# Designing a minibinder for primosomal replication protein N

Our target is primosomal replication protein N from Pseudomonadota: MNQEEAAENPNKFGEAGKAGENQFNLTAILVAKSILRYTPAGLPICEFELEHESEQLEASKPRMVKCTVSAVALGVAANQVNGLEVGSLKNWSGFIALRSHKSKSLRFHVCAVREC

We start from this minibinder: SSAKRRALERYIDKYETMFYFPKEEVPLYKRLKEAVLDGDVKEVKKLLKKFSKYSLRNLYEEYVGAPGNKTKKELVDELADFFKKKIYEFLYNN

Computed backbone of the complex, before any changes:
């Protein structure tokens, strides 16, 4: 359980070292993955697609959620995803960022993969 | 000059963590970067032609914008023009 006690004085934009939270957690099926690729420094990267389905409460009403999320993992996480079989259901955690600074498209940067 | 080369290198390095290539193309990218820093516009275009379309799309998206349905030739031509402009901006523009 995430207990956060530091929110009594919310961070303002521009405060160094205490930028706002960017935590994205998703239970999802791995439905496609790339071969490993590498940055110029040799860091491995795996691009993959996650499929999520759930029922959520929004304004106290249930709604079905079904979506495909484009994801990427680097380093150790890339090697972990590379070792997974398509069809695997996992808990994925990381953060959200733009695909590039010139893009409006988002990608899920997966930092950790855990068993359900 | 050395200062101008370093400025261009810092510009290129800003986005390097966003670039990723098949393993065999990593040395090719290093050659491309060296050609850009050396201001060698002809070598830049020659090297760009050796990348896969996938890698060209990755470079294009980071530097220029959405690659859309561009052909490999269009990606090469537009990236070459982009790097030519940056070479002139950083290395020759005082």
């Amino acid at each position: 359980m995430n207990q956060e006690e530091a929110a009594e004085n919310p961070n303002k934009f521009g405060e160094a070292g205490k930028a706002g939270e960017n935590q994205f957690n998703l239970t999802a099926i791995l439905v496609a993955k790339s071969i490993l690729r590498y940055t110029p420094a040799g860091l491995p990267i795996c691009e993959f697609e996650l499929e999520h389905e759930s029922e959520q409460l929004e304004a106290s009403k249930p709604r079905m959620v079904k979506c495909t999320v484009s994801a990427v993992a680097l380093g150790v996480a890339a090697n972990q995803v590379n070792g997974l079989e398509v069809g695997s259901l996992k808990n994925w955690s990381g953060f959200i960022a733009l695909r590039s600074h010139k893009s409006k498209s988002l990608r899920f940067h997966v930092c950790a993969v855990r068993e359900c | 000059s050395s200062a101008k080369r370093r400025a261009l290198e810092r510009y290129i390095d800003k986005y390097e963590t966003m670039f990723y290539f098949p393993k065999e193309e990593v040395p090719l990218y290093k050659r491309l970067k060296e050609a850009v820093l050396d201001g060698d516009v002809k070598e830049v275009k020659k090297l760009l032609k050796k990348f896969s379309k996938y890698s060209l799309r990755n470079l294009y998206e980071e530097y220029v914008g959405a690659p859309g349905n561009k052909t490999k030739k269009e990606l090469v031509d537009e990236l070459a023009d982009f790097f030519k402009k940056k070479i002139y901006e950083f290395l020759y523009n005082n």

All the structures and binding effects we discuss are computed predictions, not laboratory measurements.

## Design 1: K30L

We begin with K30L, and the ranking holds steady. In the binder's second helix, lysine and leucine alike only graze the target's Pro40, so a more hydrophobic side chain probably has little to gain. The starting sequence remains our working design.

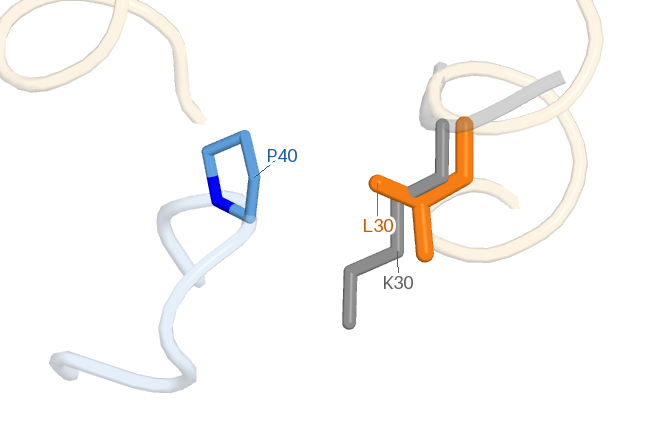
K30L beside target Pro40, with the old side chain gray, the new one orange and the target blue. Each close-up shows one of several predicted models, with close polar atoms joined by dashes; a bond that most other predictions lack is treated as absent in the text.

## Design 2: E16M + E62L

E16M + E62L is predicted to impair binding severely. Beforehand, Glu16 in the binder's first helix rests against target Pro40, while Glu62 in its fourth helix skims the target's Arg99–Lys102 loop. Afterwards the binder cannot be placed reliably, so we cannot tell which substitution does the damage. We keep neither.

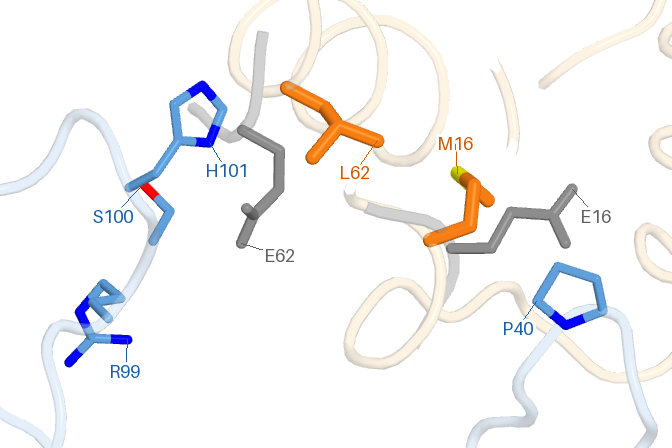
E16M + E62L, with target Pro40, Arg99, Ser100 and His101.

## Design 3: Y20F + Y54E

With Y20F + Y54E, the design ranks about the same. Losing the hydroxyl at binder loop position 20 removes hydrogen bonds to target Glu47 and Arg107, though the ring still meets Arg37, Ile45 and Glu47. In the fourth helix, position 54 trades a hydrogen bond to target Glu47 for a salt bridge with Arg37. Perhaps gains and losses cancel; the working design stands.

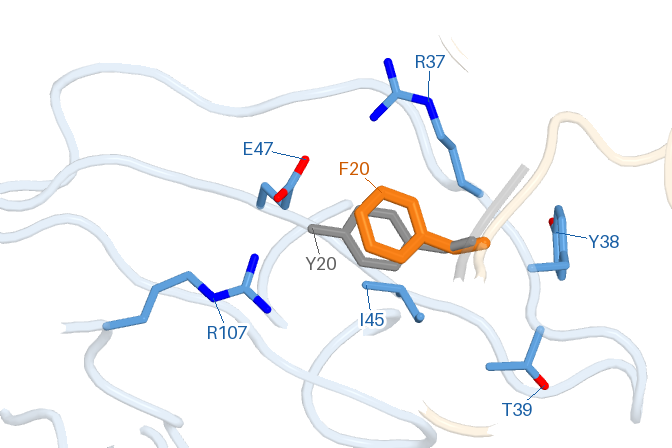
Y20F among target Arg37, Ile45, Glu47 and Arg107.

## Design 4: Y63M

Y63M ranks higher. Tyr63, in the binder's fourth helix, hardly reaches target Lys102, whereas Met63 makes a backbone hydrogen bond to it. Binder Tyr20 also gains contact with target Thr39. The slimmer, flexible side chain may help indirectly, by letting the backbone settle. We carry Y63M forward.

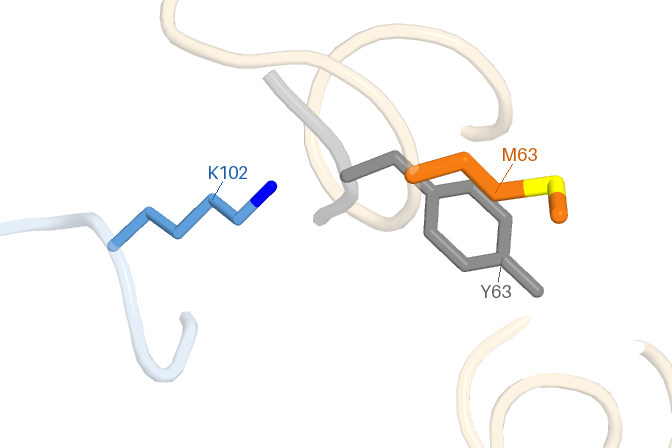
Y63M next to target Lys102.

## Design 5: K23A + V26R

The modelled interface deteriorates with K23A + V26R. In the binder's second helix, Ala23 still touches target Tyr38. Arg26, replacing a marginal valine contact, leans on that ring too and hydrogen-bonds to the backbone of target Pro40. Binder Tyr20 loses target Thr39, but the contacts offer no clear explanation. We drop the pair.

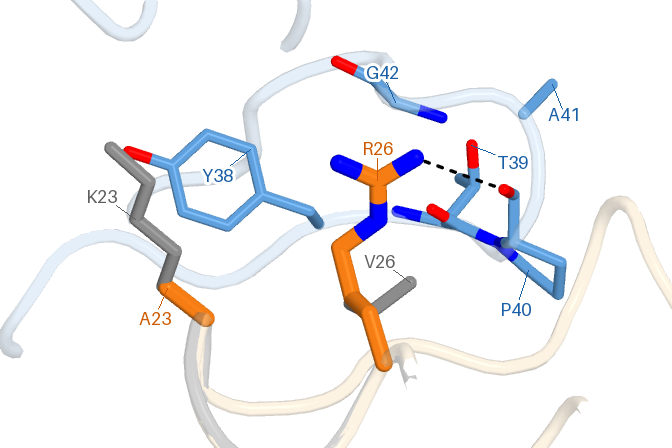
K23A + V26R, with target Tyr38, Thr39 and Pro40.

## Design 6: P22F + Y54W

P22F + Y54W ranks lower. Binder loop position 22 switches its contact from target Arg37 to Ile35, and Trp54 stays against Arg37 without tyrosine's hydrogen bond to target Glu47. Binder Tyr15 gains target His101. Two bulkier rings may fit this strand surface poorly, and we adopt neither.

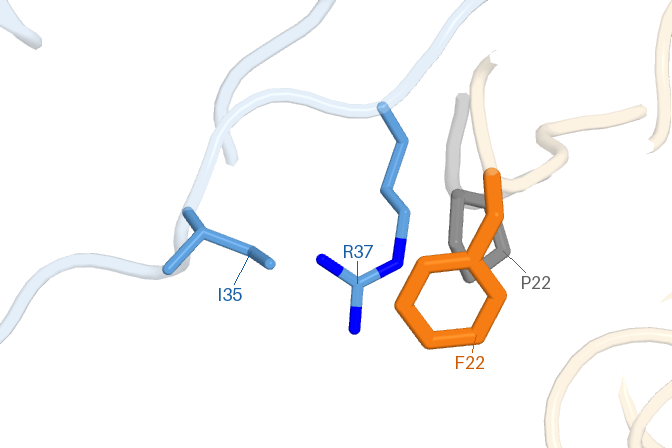
P22F near target Ile35 and Arg37.

## Design 7: K23L + Y54R

K23L + Y54R leaves predicted binding essentially unchanged. Binder Leu23 lies against target Tyr38 as lysine did. Binder Arg54 forms a salt bridge with target Glu47 but also approaches the positive Arg37, so repulsion plausibly offsets attraction. Our working design stays put.

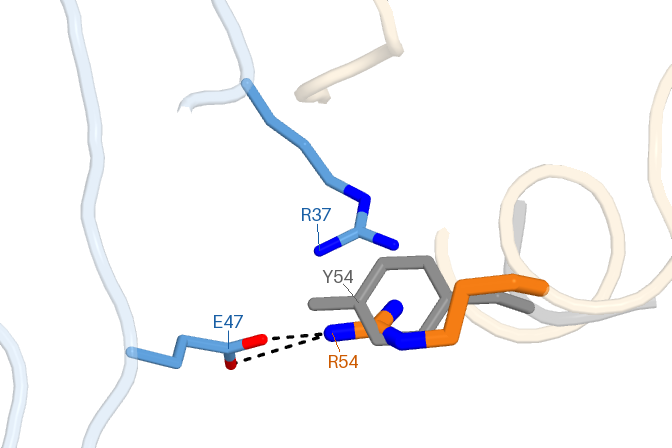
Y54R with target Arg37 and Glu47.

## Design 8: K14I + E62N

Now take K14I + E62N, which is predicted to improve binding. In the binder's first helix, Ile14 brushes target His101, where lysine had no stable contact; Asn62 remains at that loop's fringe. Elsewhere, binder Tyr15 gains target His101, Met18 gains Ser100, and Tyr20 exchanges Thr39 for Glu47. The first helix seems better seated, though we cannot credit either substitution alone. Both join the working design.

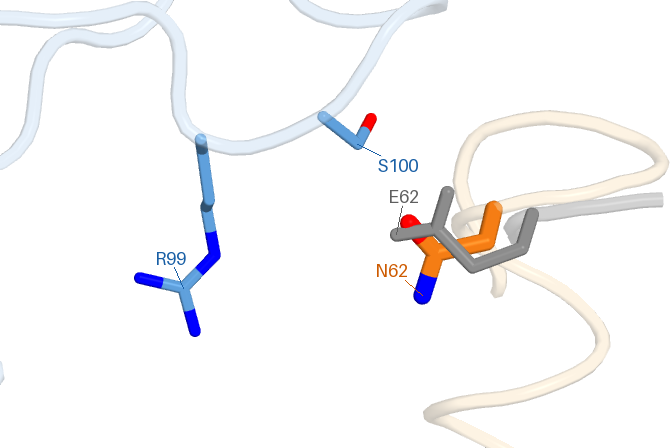
E62N beside target Arg99 and Ser100.

## Design 9: A3R + Y54E

The design carrying A3R + Y54E ranks lower. Binder position 3 makes no lasting contact either way, while Glu54 gives up tyrosine's contacts with target Arg37 and Glu47. Binder Phe19 also loses target Pro40. Those losses may outweigh binder Tyr20's new contacts with target Arg37 and Arg107, and we set the pair aside.

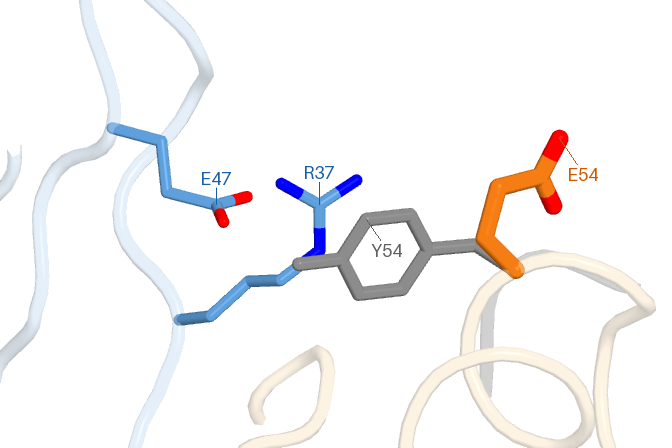
Y54E with target Arg37 and Glu47.

## Design 10: F19L + Y54F

F19L + Y54F is predicted to impair binding. In the binder's loop, Phe19 sits against target Pro40, which leucine only skims; aromatic faces generally suit proline rings. Binder Phe54 retains target Arg37 but has no hydroxyl for Glu47. Either loss could matter, despite added contacts from binder Tyr20, and neither substitution stays.

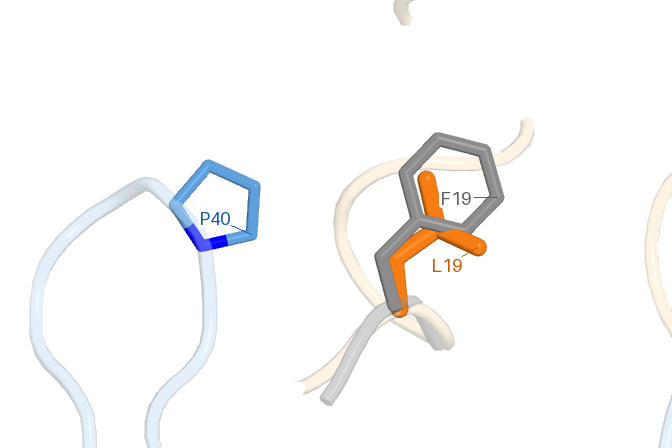
F19L beside target Pro40.

## Design 11: M18T + K23W

With M18T + K23W, the modelled interface deteriorates. Met18, in the binder's first helix, reaches target Ser100 and His101, while the shorter threonine finds no steady partner. Binder Trp23 preserves contact with target Tyr38, so we might suspect the lost reach, although the pairing leaves that open. We keep the working design.

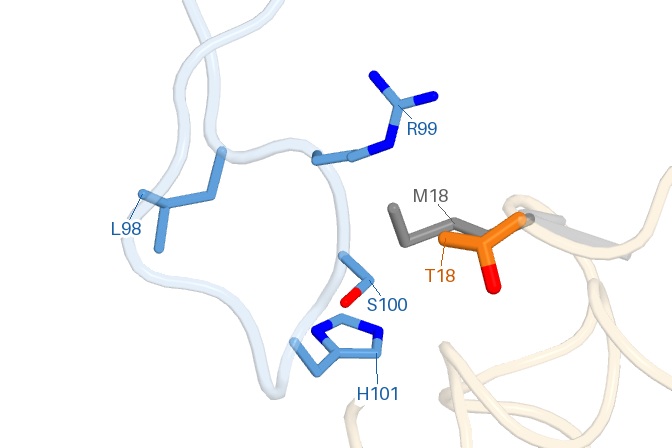
M18T with target Leu98, Arg99, Ser100 and His101.

## Design 12: F21Y + K23E

F21Y + K23E ranks far lower. In the working design, loop residue Phe21 hydrogen-bonds backbone to backbone with target Tyr38 and touches Pro40, while binder Lys23 lies against Tyr38. An added hydroxyl or reversed charge might disturb this patch, but the variant yields no trustworthy arrangement to inspect. We discard it.

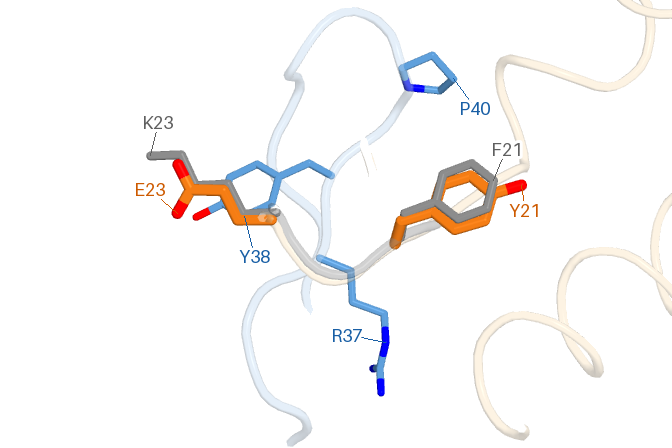
F21Y + K23E, with target Arg37, Tyr38 and Pro40.

## Design 13: Y29L + N62Y

For Y29L + N62Y, the modelled interface deteriorates sharply. The binder's second helix loses the Tyr29 ring that met target Pro40, and a large ring replaces binder Asn62 near target Ser100 and Lys102. Lost packing and crowding are both plausible, but the binder's position becomes too uncertain to decide. Neither goes forward.

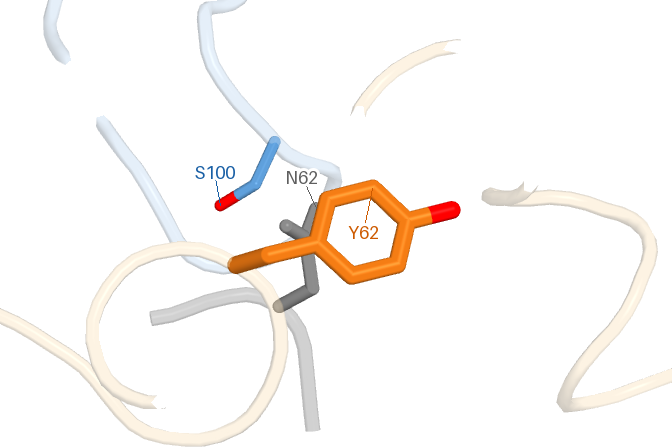
N62Y near target Ser100.

## Design 14: P22D

P22D makes no appreciable difference to the ranking. Binder Asp22 turns proline's glancing contact with target Arg37 into a salt bridge. Why no benefit? Possibly the cost of shedding water, or of losing proline's rigidity, cancels the attraction. We retain proline.

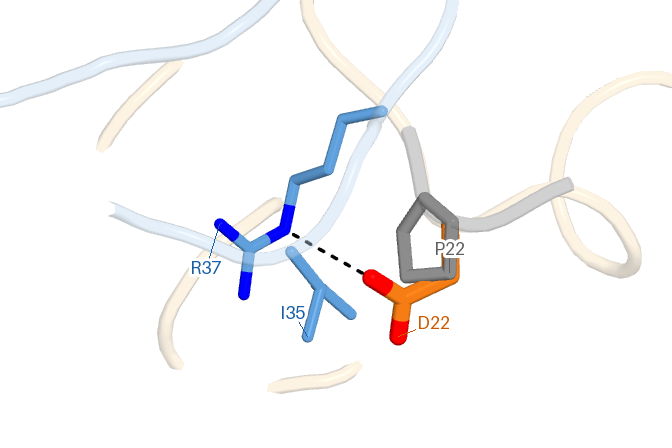
P22D with target Ile35 and Arg37.

## Design 15: Y20A + Y54E

The modelled interface improves with Y20A + Y54E. Binder Tyr20 covered target Ile45, Glu47 and Val72; alanine meets Arg37 and Ile45. Binder Glu54 loses the hydrogen bond to Glu47 and only grazes Arg37. Now watch binder Met18: it leaves target Ser100 and His101 for the hydrophobic Val72 and Leu74, while binder Tyr15 gains target Lys102.

Removing the ring at position 20 may open room for methionine. Y54E brought no gain in its earlier pairings, which hints at alanine's role without isolating it. We keep both.

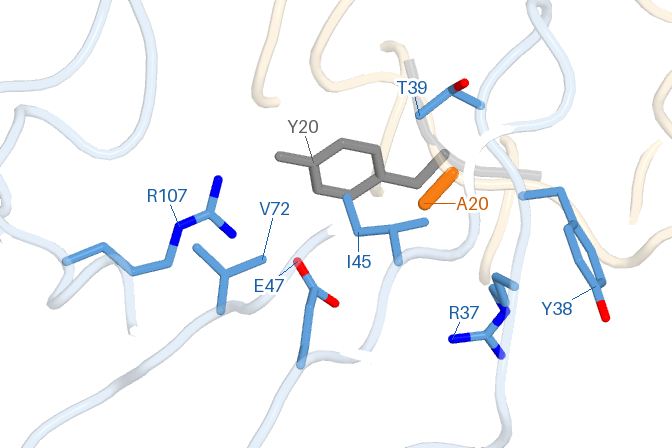
Y20A among target Arg37, Ile45, Glu47 and Val72.

## Design 16: Y15H + M63W

Y15H + M63W is predicted to impair binding greatly. Binder Tyr15 had rested against target His101 and Lys102, with binder Met63 just reaching Lys102. Histidine may cover that loop less well, or tryptophan may crowd it; with no dependable placement, we cannot say. The working design is unchanged.

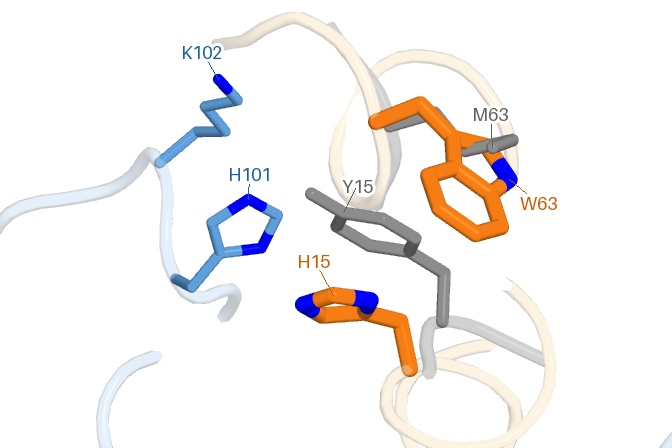
Y15H + M63W, with target His101 and Lys102.

## What this target wants

Our best design combines K14I + Y20A + Y54E + E62N + Y63M and ranks far higher than the start: SSAKRRALERYIDIYETMFAFPKEEVPLYKRLKEAVLDGDVKEVKKLLKKFSKESLRNLYENMVGAPGNKTKKELVDELADFFKKKIYEFLYNN

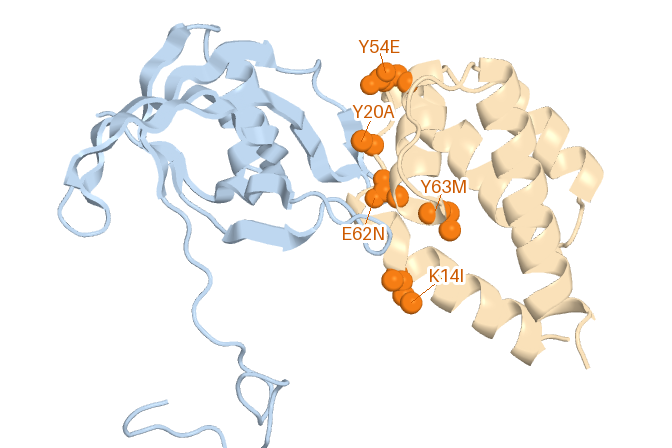
The final complex, with the target pale blue, the binder pale orange and side chains that differ from the start as orange spheres.

So what do the predictions favor? First, surround target Pro40 with binder Glu16 and the aromatic Phe19, Phe21 and Tyr29, and preserve Phe21's backbone hydrogen bond to target Tyr38. Several side chains at binder position 23 reach Tyr38, but no design replacing lysine ranks higher.

Second, they favor a small residue at binder position 20 alongside a long hydrophobic one at 18, which finally contacts target Val72, Leu74 and His109. Third, they favor covering the target's Arg99–Lys102 loop: the binder's hydrophobic Ile14 and aromatic Tyr15 meet His101, its Glu61 forms a salt bridge with Arg99, and flexible methionine outranks tyrosine at 63.

The predictions caution against large rings at binder positions 62 and 63, and against shrinking the aromatics around target Pro40, though most of that evidence comes from paired substitutions. And the designs that add salt bridges to target Arg37 or Glu47 only hold their rank, so a new charge pair there need not improve predicted binding.